The target is the protein component of ribonuclease P from an Actinomycetes bacterium, part of the enzyme that trims precursor tRNAs. The site is made mostly of loops, and the binder is a nanobody.

Target sequence: MPRTLRLTSSRDFARILRSGSRGSSALITCVALPADPARAARVGFAVGTSVGNAVKRNRARRLLREAVRATCIKPGTDVVLVGKPAIAGSSLADVRSALDAALERAGVSC

Starting nanobody: EVQLVESGGGVVQPGGSLRLSCVASRISISNIDMAWYRQTPGNQRDWLATITPHGYPVYADSVKGRFTVSRDNAKNTVYLQMNSLRPEDTALYYCRDLYNDYWGQGTLVTVSS

Computed backbone of the complex, before any changes:
């Protein structure tokens, strides 16, 4: 499974969410900005209280991390993946499909 | 210890071709973005190309169309095919693990008449 660099800075999240190109699917909104083309893609996960309680949010983050490990994102891209409320009851397979669609619509899928 | 070892450098005339290899040991690179850089004396290392684990390449404008990055995950190896070489391509060439930030020692490419 491909390794993915993580975005962890709240400043980076805010910058990306404010200005990034958006691609939306049933379960995920992908918000992406160009970054250093010499670097691997960096990925952050935004799962808020609209998804549910702490158990549901932690599960959603795990599903997103697993889905990202199986996909190709263009190098030199900073990406925030926003979980929509519907992700709470979704399978890994549904999350993988939604991720692929969101990445393509944001223009950052390989 | 983890090592990245570049090879395939040498002396070639303008217009010639070389294929560089980067073999990793004590780390699997099959799930890691890998990159090629080059450096001339007194200058910073210049990024040339990146390749994802899935084989998707990205190139610097200066080498696009002339250089091709590829990988063979079964051999734990990344390649740089360099065609239509020019004197300005003379440099020390490095591979880099973009996840763990390891560098190789470099292989020298000299392009001269």

The site brings together the target's Met1 to Leu5, the loops Asp36 to Ala41 and Thr71 to Pro75, and the terminal Cys110. Numbering is sequential along each chain, with no antibody scheme. All structures and effects on binding described here come from computational prediction, not from experiments. Each mutant is built on and compared with the baseline, the best design so far.

## Mutant 1

In the starting binder, Asn31 and Asp33 lie in CDR1 and Tyr99 in CDR3. Asn31 touches target Pro2 and Arg3, Asp33 touches Ala40, and Tyr99 spans Arg3 to Leu5. What happens with tyrosine in place of both Asn31 and Asp33, and asparagine in place of Tyr99?

Result: The mutant ranks higher and becomes the baseline. Tyr33 meets target Leu5, Ala40, Ala41 and Pro75 and hydrogen-bonds to the Ile73 backbone. Tyr31 touches target Arg69, while Asn99 touches Leu5 and makes a backbone hydrogen bond to Thr4. Binder Thr50 also gains a hydrogen bond to the target's Pro37 backbone. Tyr33 may help by bridging two loops, though no replacement can be credited alone.

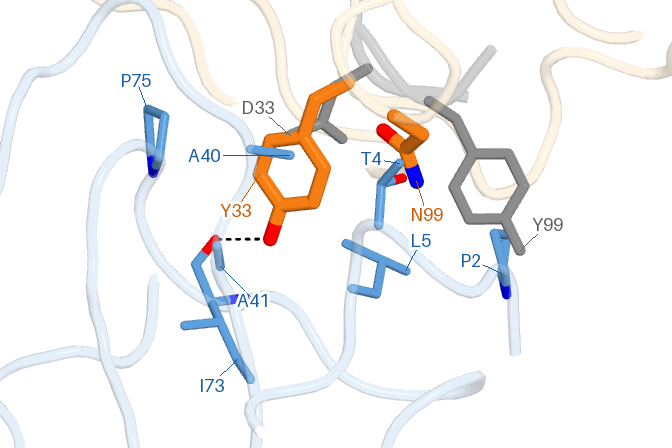
Tyrosine in place of Asp33 and asparagine in place of Tyr99, with old side chains gray, new ones orange, and target residues including Leu5, Ala40 and Ile73 blue. Dashes in these pictures mark polar contacts in a single prediction; the discussion ignores those that don't recur across predictions.

## Mutant 2

In CDR3, Arg96 only grazes target Ala38, while Leu98 lies against Ala38, Arg39 and Ala40. What follows from lysine in place of Arg96 and glycine in place of Leu98?

Result: Computed binding goes up, and both replacements join the baseline. Lys96 has no lasting contact, but Gly98 hydrogen-bonds to target Ala40, backbone to backbone. Binder Ala35 and Tyr37 now reach target Ala38, and Tyr31 trades target Arg69 for Met1. Removing the leucine side chain plausibly lets the target loop settle closer.

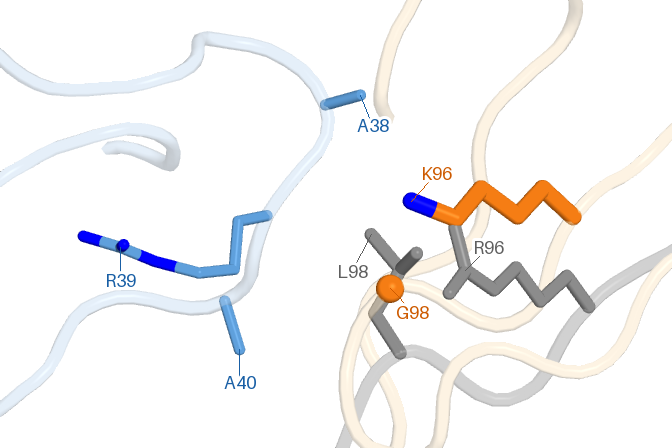
Glycine in place of Leu98 and lysine in place of Arg96, beside target Ala38, Arg39 and Ala40.

## Mutant 3

Binder Tyr33 now touches target Thr4, Ala40 and Pro75 and bonds to Ile73. Binder Asn99 touches Ala40 and hydrogen-bonds to the Arg3 backbone. How do histidine in place of Tyr33 and methionine in place of Asn99 fare?

Result: The mutant ranks far lower, with no reliable binding position. Histidine may be too short to reach Ile73, and methionine lacks asparagine's hydrogen-bonding amide.

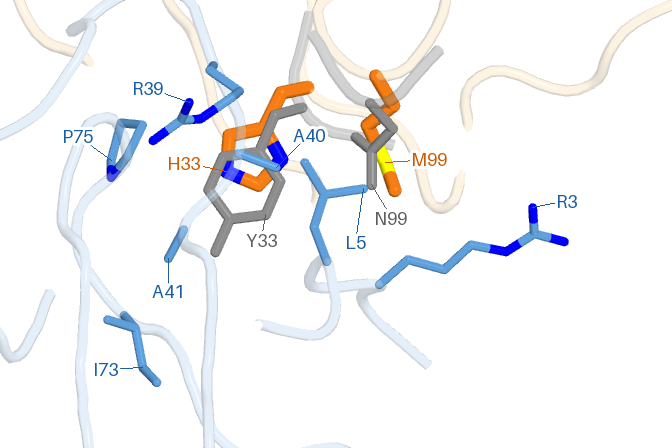
Histidine in place of Tyr33 and methionine in place of Asn99, near target Arg3, Ala40 and Ile73.

## Mutant 4

In CDR1, Tyr31 touches target Met1 and Arg3, and Ala35 touches target Ala38. Tyr56 of CDR2 rests on target Lys74 and Cys110. What about phenylalanine in place of Tyr31, leucine in place of Ala35 and glutamine in place of Tyr56?

Result: Computed binding goes down sharply, and the nanobody's placement is uncertain. Crowding at position 35 or loss of the ring at 56 could be responsible.

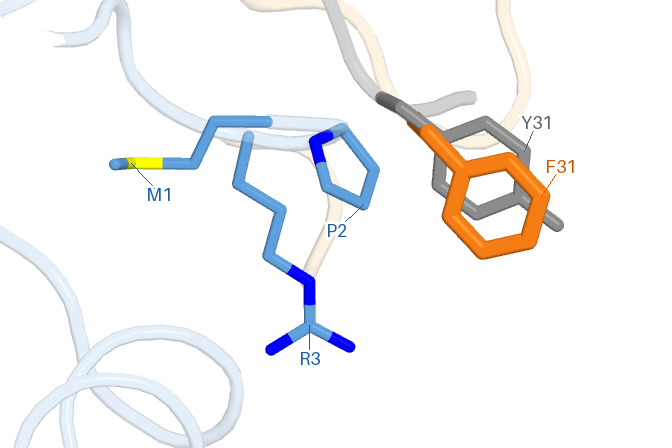
Phenylalanine in place of Tyr31, with target Met1, Pro2 and Arg3.

## Mutant 5

Binder Tyr33 bonds to the target's Ile73 backbone, and Tyr56 meets target Lys74 and Cys110. What is the effect of phenylalanine in place of Tyr33 and glutamate in place of Tyr56?

Result: The pair is predicted to destabilize the complex greatly, leaving no dependable structure. Phenylalanine lacks the hydrogen-bonding hydroxyl, and glutamate offers no flat packing surface. Either loss might suffice.

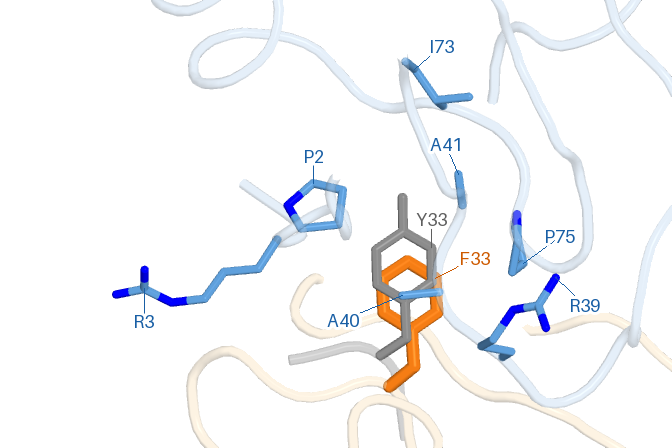
Phenylalanine in place of Tyr33, among target residues including Ala40, Ile73 and Pro75.

## Mutant 6

Binder Tyr31 contacts target Met1 and Arg3, while Asn99 bonds to the Arg3 backbone and touches Ala40. What comes of lysine in place of Tyr31 and isoleucine in place of Asn99?

Result: This design ranks far lower. Lys31 touches only Arg3, Ile99 meets target Arg3 and Leu5 without the hydrogen bond, and binder Ala35 loses target Ala38. The missing bond and a positive charge beside arginine are both plausible costs.

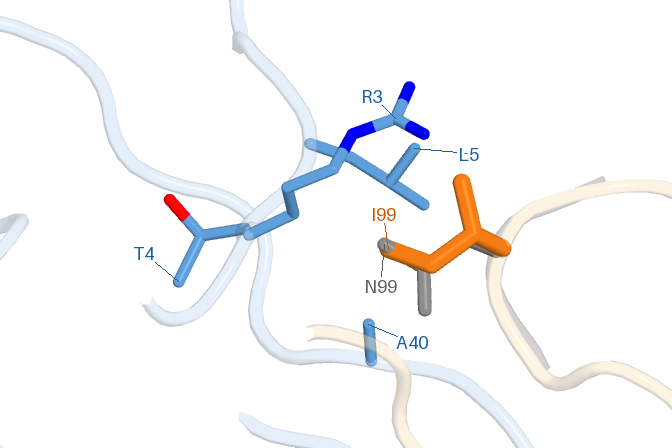
Isoleucine in place of Asn99, with target Arg3, Thr4, Leu5 and Ala40.

## Mutant 7

Binder Tyr56 lies against target Lys74 and Cys110, and Gly98 pairs with the target's Ala40 backbone. How does the complex respond to arginine in place of Tyr56 and valine in place of Gly98?

Result: Computed binding falls steeply, and no clear binding mode emerges. Arginine may be repelled by Lys74, and branched valine may obstruct the close backbone approach.

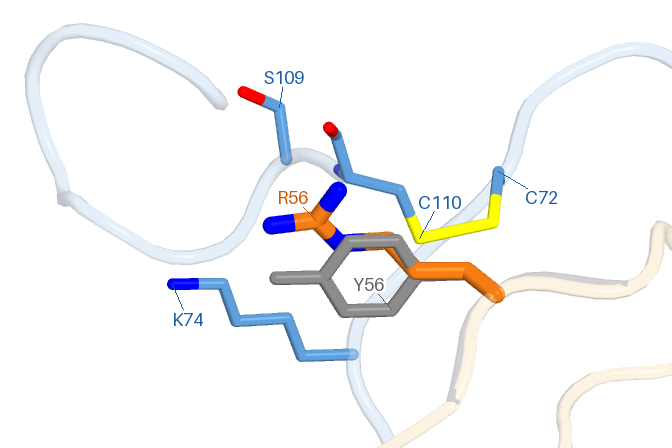
Arginine in place of Tyr56, overlaid on the baseline pose near target Cys72, Lys74 and Cys110.

## Mutant 8

Binder Tyr31 meets target Met1 and Arg3, Ala35 meets target Ala38, and Tyr56 meets target Lys74 and Cys110. What happens with isoleucine in place of Tyr31, tyrosine in place of Ala35 and histidine in place of Tyr56?

Result: The mutant ranks far lower and cannot be placed with confidence. Tyrosine may not fit the space alanine occupies, although the other replacements could contribute.

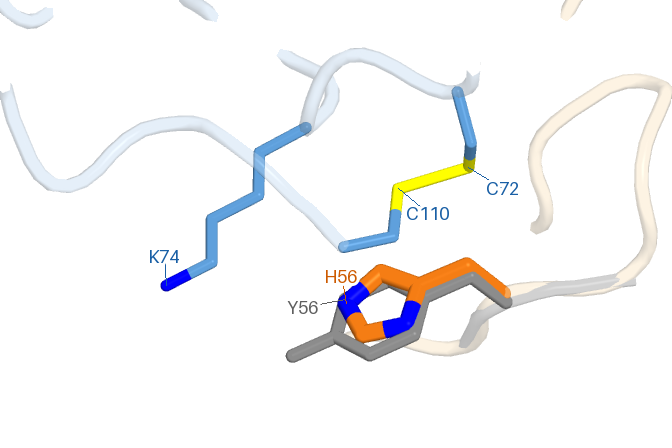
Histidine in place of Tyr56, overlaid on the baseline pose with target Cys72, Lys74 and Cys110.

## Mutant 9

Thr52 of CDR2 touches target Cys72 and Pro75, and binder Asn99 engages target Arg3 and Ala40. What do serine in place of Thr52 and arginine in place of Asn99 do?

Result: They are predicted to destabilize the complex strongly. Ser52 keeps only Pro75, and Arg99 touches only target Leu5. Binder Ala35 and Tyr37 lose target Ala38, although Thr50 gains a hydrogen bond to its backbone. Losing threonine's methyl group and the bond to Arg3 may loosen the fit.

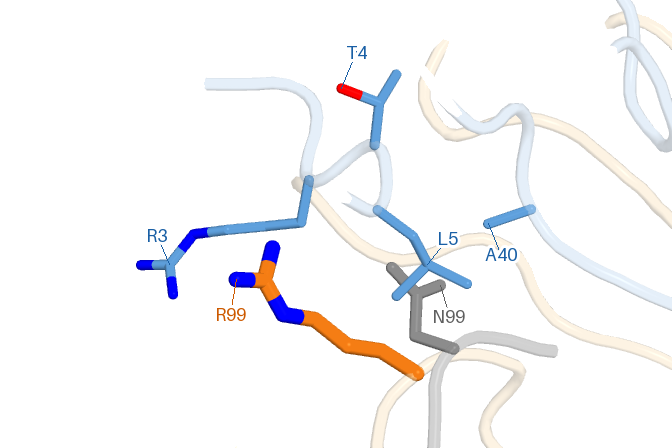
Arginine in place of Asn99, beside target Arg3, Thr4, Leu5 and Ala40.

## Mutant 10

In CDR2, Thr50 bonds to the target's Pro37 backbone and touches Ala38 and Pro75, while binder Pro53 has no consistent partner. Asn99 engages target Arg3 and Ala40. What about valine in place of Thr50, tyrosine in place of Pro53 and arginine in place of Asn99?

Result: Computed binding goes far down, with no trustworthy pose. Valine has threonine's shape without its hydroxyl, which may matter, but Arg99 also appears in the low-ranking mutant 9, and removing proline could alter the loop.

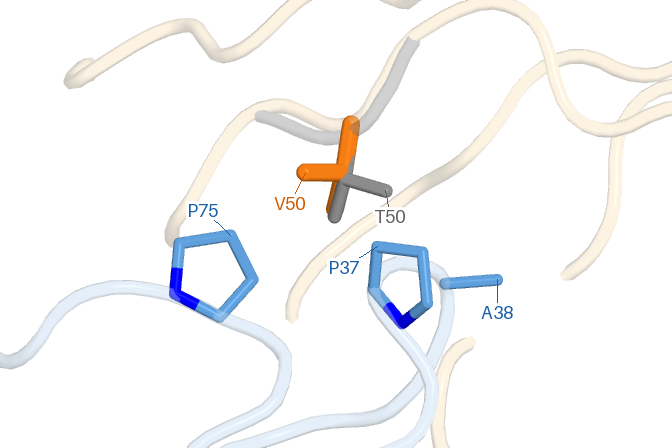
Valine in place of Thr50, overlaid on the baseline pose near target Pro37, Ala38 and Pro75.

## Mutant 11

Binder Tyr31 touches target Met1 and Arg3, Tyr33 bridges the two target loops, and Asn99 bonds to Arg3. What follows from aspartate in place of both Tyr31 and Tyr33, and tyrosine in place of Asn99?

Result: The design ranks far lower, and its docking is unresolved. Positions 33 and 99 revert to their starting residues, and the short aspartate at 33 probably cannot span the loops.

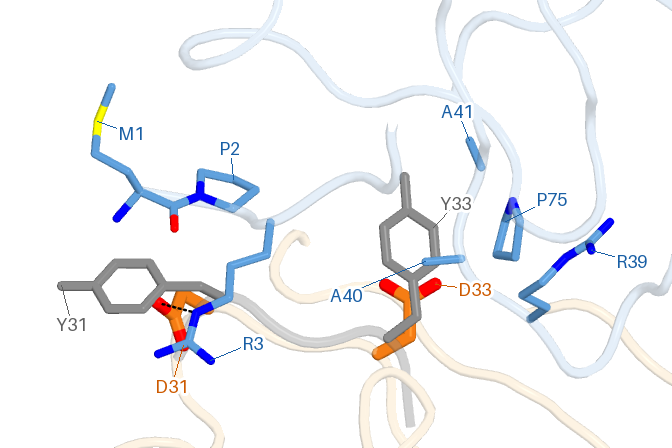
Aspartate in place of Tyr31 and Tyr33, near target Met1, Arg3, Ala40 and Pro75.

## Mutant 12

Binder Tyr31 rests on target Met1 and Arg3, while its neighbor Ile32 makes no regular contact. How do aspartate in place of Tyr31 and histidine in place of Ile32 fare?

Result: The pair is predicted to stabilize the complex and enters the baseline. Asp31 forms a salt bridge with Arg3, and His32 has no steady partner. Charge pairing is a likely contributor, though histidine might influence loop shape. The outcome suggests that Asp31 is not the main problem in mutant 11.

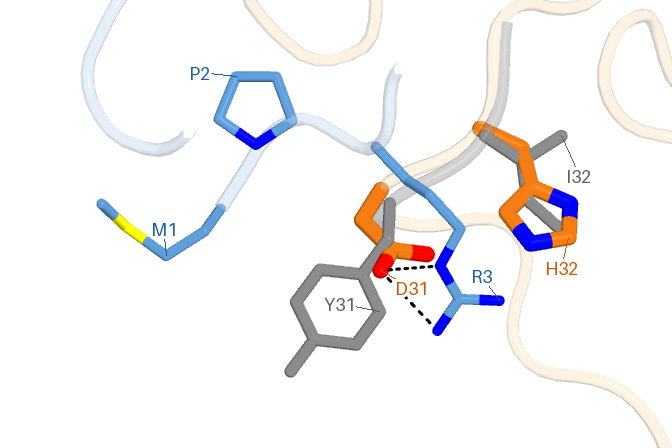
Aspartate in place of Tyr31 and histidine in place of Ile32, with target Met1, Pro2 and Arg3.

## Mutant 13

Binder Asp31 pairs with target Arg3, while Tyr33 touches target Arg3, Ala40 and Pro75 and bonds to Ile73. What is the effect of phenylalanine in place of Asp31 and glutamate in place of Tyr33?

Result: Computed binding drops heavily, and no convincing arrangement is found. Phenylalanine cannot form the salt bridge, and glutamate probably suits the nonpolar alanine and proline poorly.

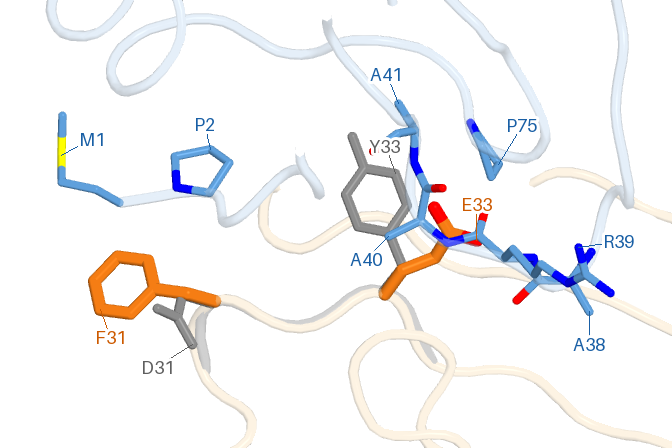
Glutamate in place of Tyr33 and phenylalanine in place of Asp31, overlaid on the baseline pose near target Met1, Ala40 and Pro75.

## Mutant 14

Binder Ala35 faces target Ala38, and Tyr56 contacts target Lys74 and Cys110. What comes of lysine in place of Ala35 and glutamate in place of Tyr56?

Result: The mutant ranks far lower, without a reliable pose. Glutamate could in principle pair with Lys74, but any benefit seems outweighed by losing the ring or by putting a long, charged side chain at 35.

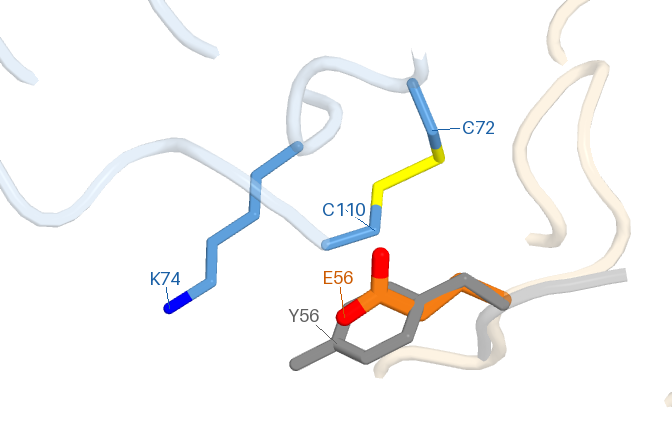
Glutamate in place of Tyr56, overlaid on the baseline pose beside target Cys72, Lys74 and Cys110.

## Mutant 15

Binder Asp31 forms its salt bridge with target Arg3, and His54 of CDR2 touches target Cys72. What happens with glutamine in place of Asp31 and proline in place of His54?

Result: Computed binding is about unchanged, and the baseline stays. Gln31 touches target Met1 instead, and Pro54 keeps the Cys72 contact. The salt bridge therefore appears dispensable, unless proline offsets its loss.

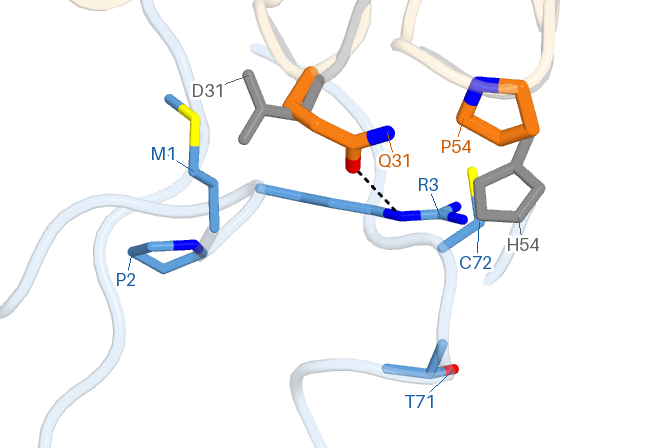
Glutamine in place of Asp31 and proline in place of His54, near target Met1, Arg3 and Cys72.

## Mutant 16

Binder Thr50 bonds to target Pro37 and touches Ala38 and Pro75, while Tyr56 meets target Lys74 and Cys110. What do tyrosine in place of Thr50 and glutamate in place of Tyr56 do?

Result: They are predicted to destabilize the complex severely, leaving its geometry uncertain. A ring may be too large at 50, but every mutant carrying Glu56 ranks far lower, so the causes cannot be separated.

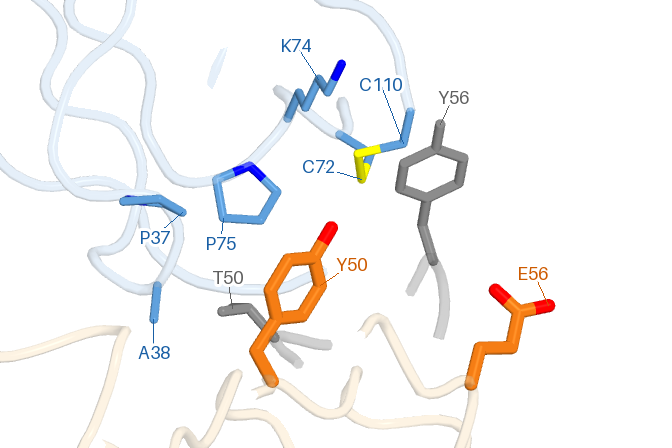
Tyrosine in place of Thr50 and glutamate in place of Tyr56, overlaid on the baseline pose near target Pro37, Ala38, Lys74 and Cys110.

## What the predictions favor

The best design is mutant 12, which ranks far higher than the start and has a confidently predicted interface. It carries Asp31, His32, Tyr33, Lys96, Gly98 and Asn99.

Final sequence: EVQLVESGGGVVQPGGSLRLSCVASRISISDHYMAWYRQTPGNQRDWLATITPHGYPVYADSVKGRFTVSRDNAKNTVYLQMNSLRPEDTALYYCKDGNNDYWGQGTLVTVSS

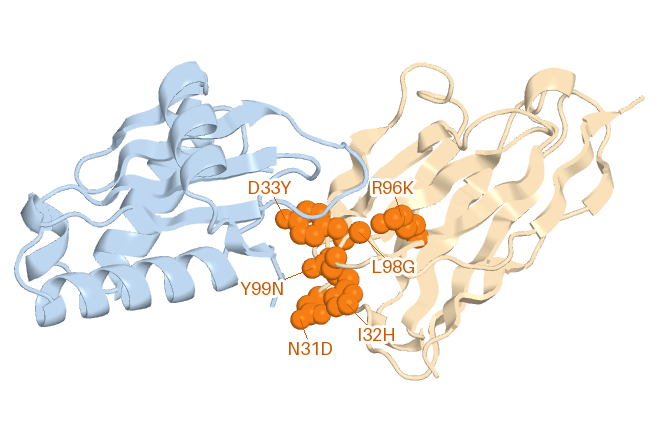
The whole final complex, with the target pale blue, the binder pale orange, and side chains that differ from the start as orange spheres.

The predictions favor a binder that fits closely against the target's loops and hydrogen-bonds to their backbone. Since replacements always come in groups, each preference is an inference. Tyrosine at 33 spans target Ala40 and Pro75 and bonds to Ile73, threonine at 50 offers a compact hydroxyl to target Pro37, and glycine at 98 allows backbone pairing with target Ala40.

Around these, binder Ala35, Tyr37 and Trp47 surround target Ala38, while binder Thr52, His54, Tyr56 and Val58 cover the target's Cys72 to Pro75 stretch. Position 35 seems best kept small, and 56 as tyrosine. Positions 31 and 54 look more tolerant, with aspartate at 31 complementing target Arg3. Asparagine is the favored choice at 99, although it is not among the final design's steady contacts.

The changes to avoid are those that accompany large predicted losses: giving up tyrosine at 33 or 56, adding bulk at 35, 50 or 98, putting larger side chains at 99, and bringing positive charge near the target's Arg3 or Lys74.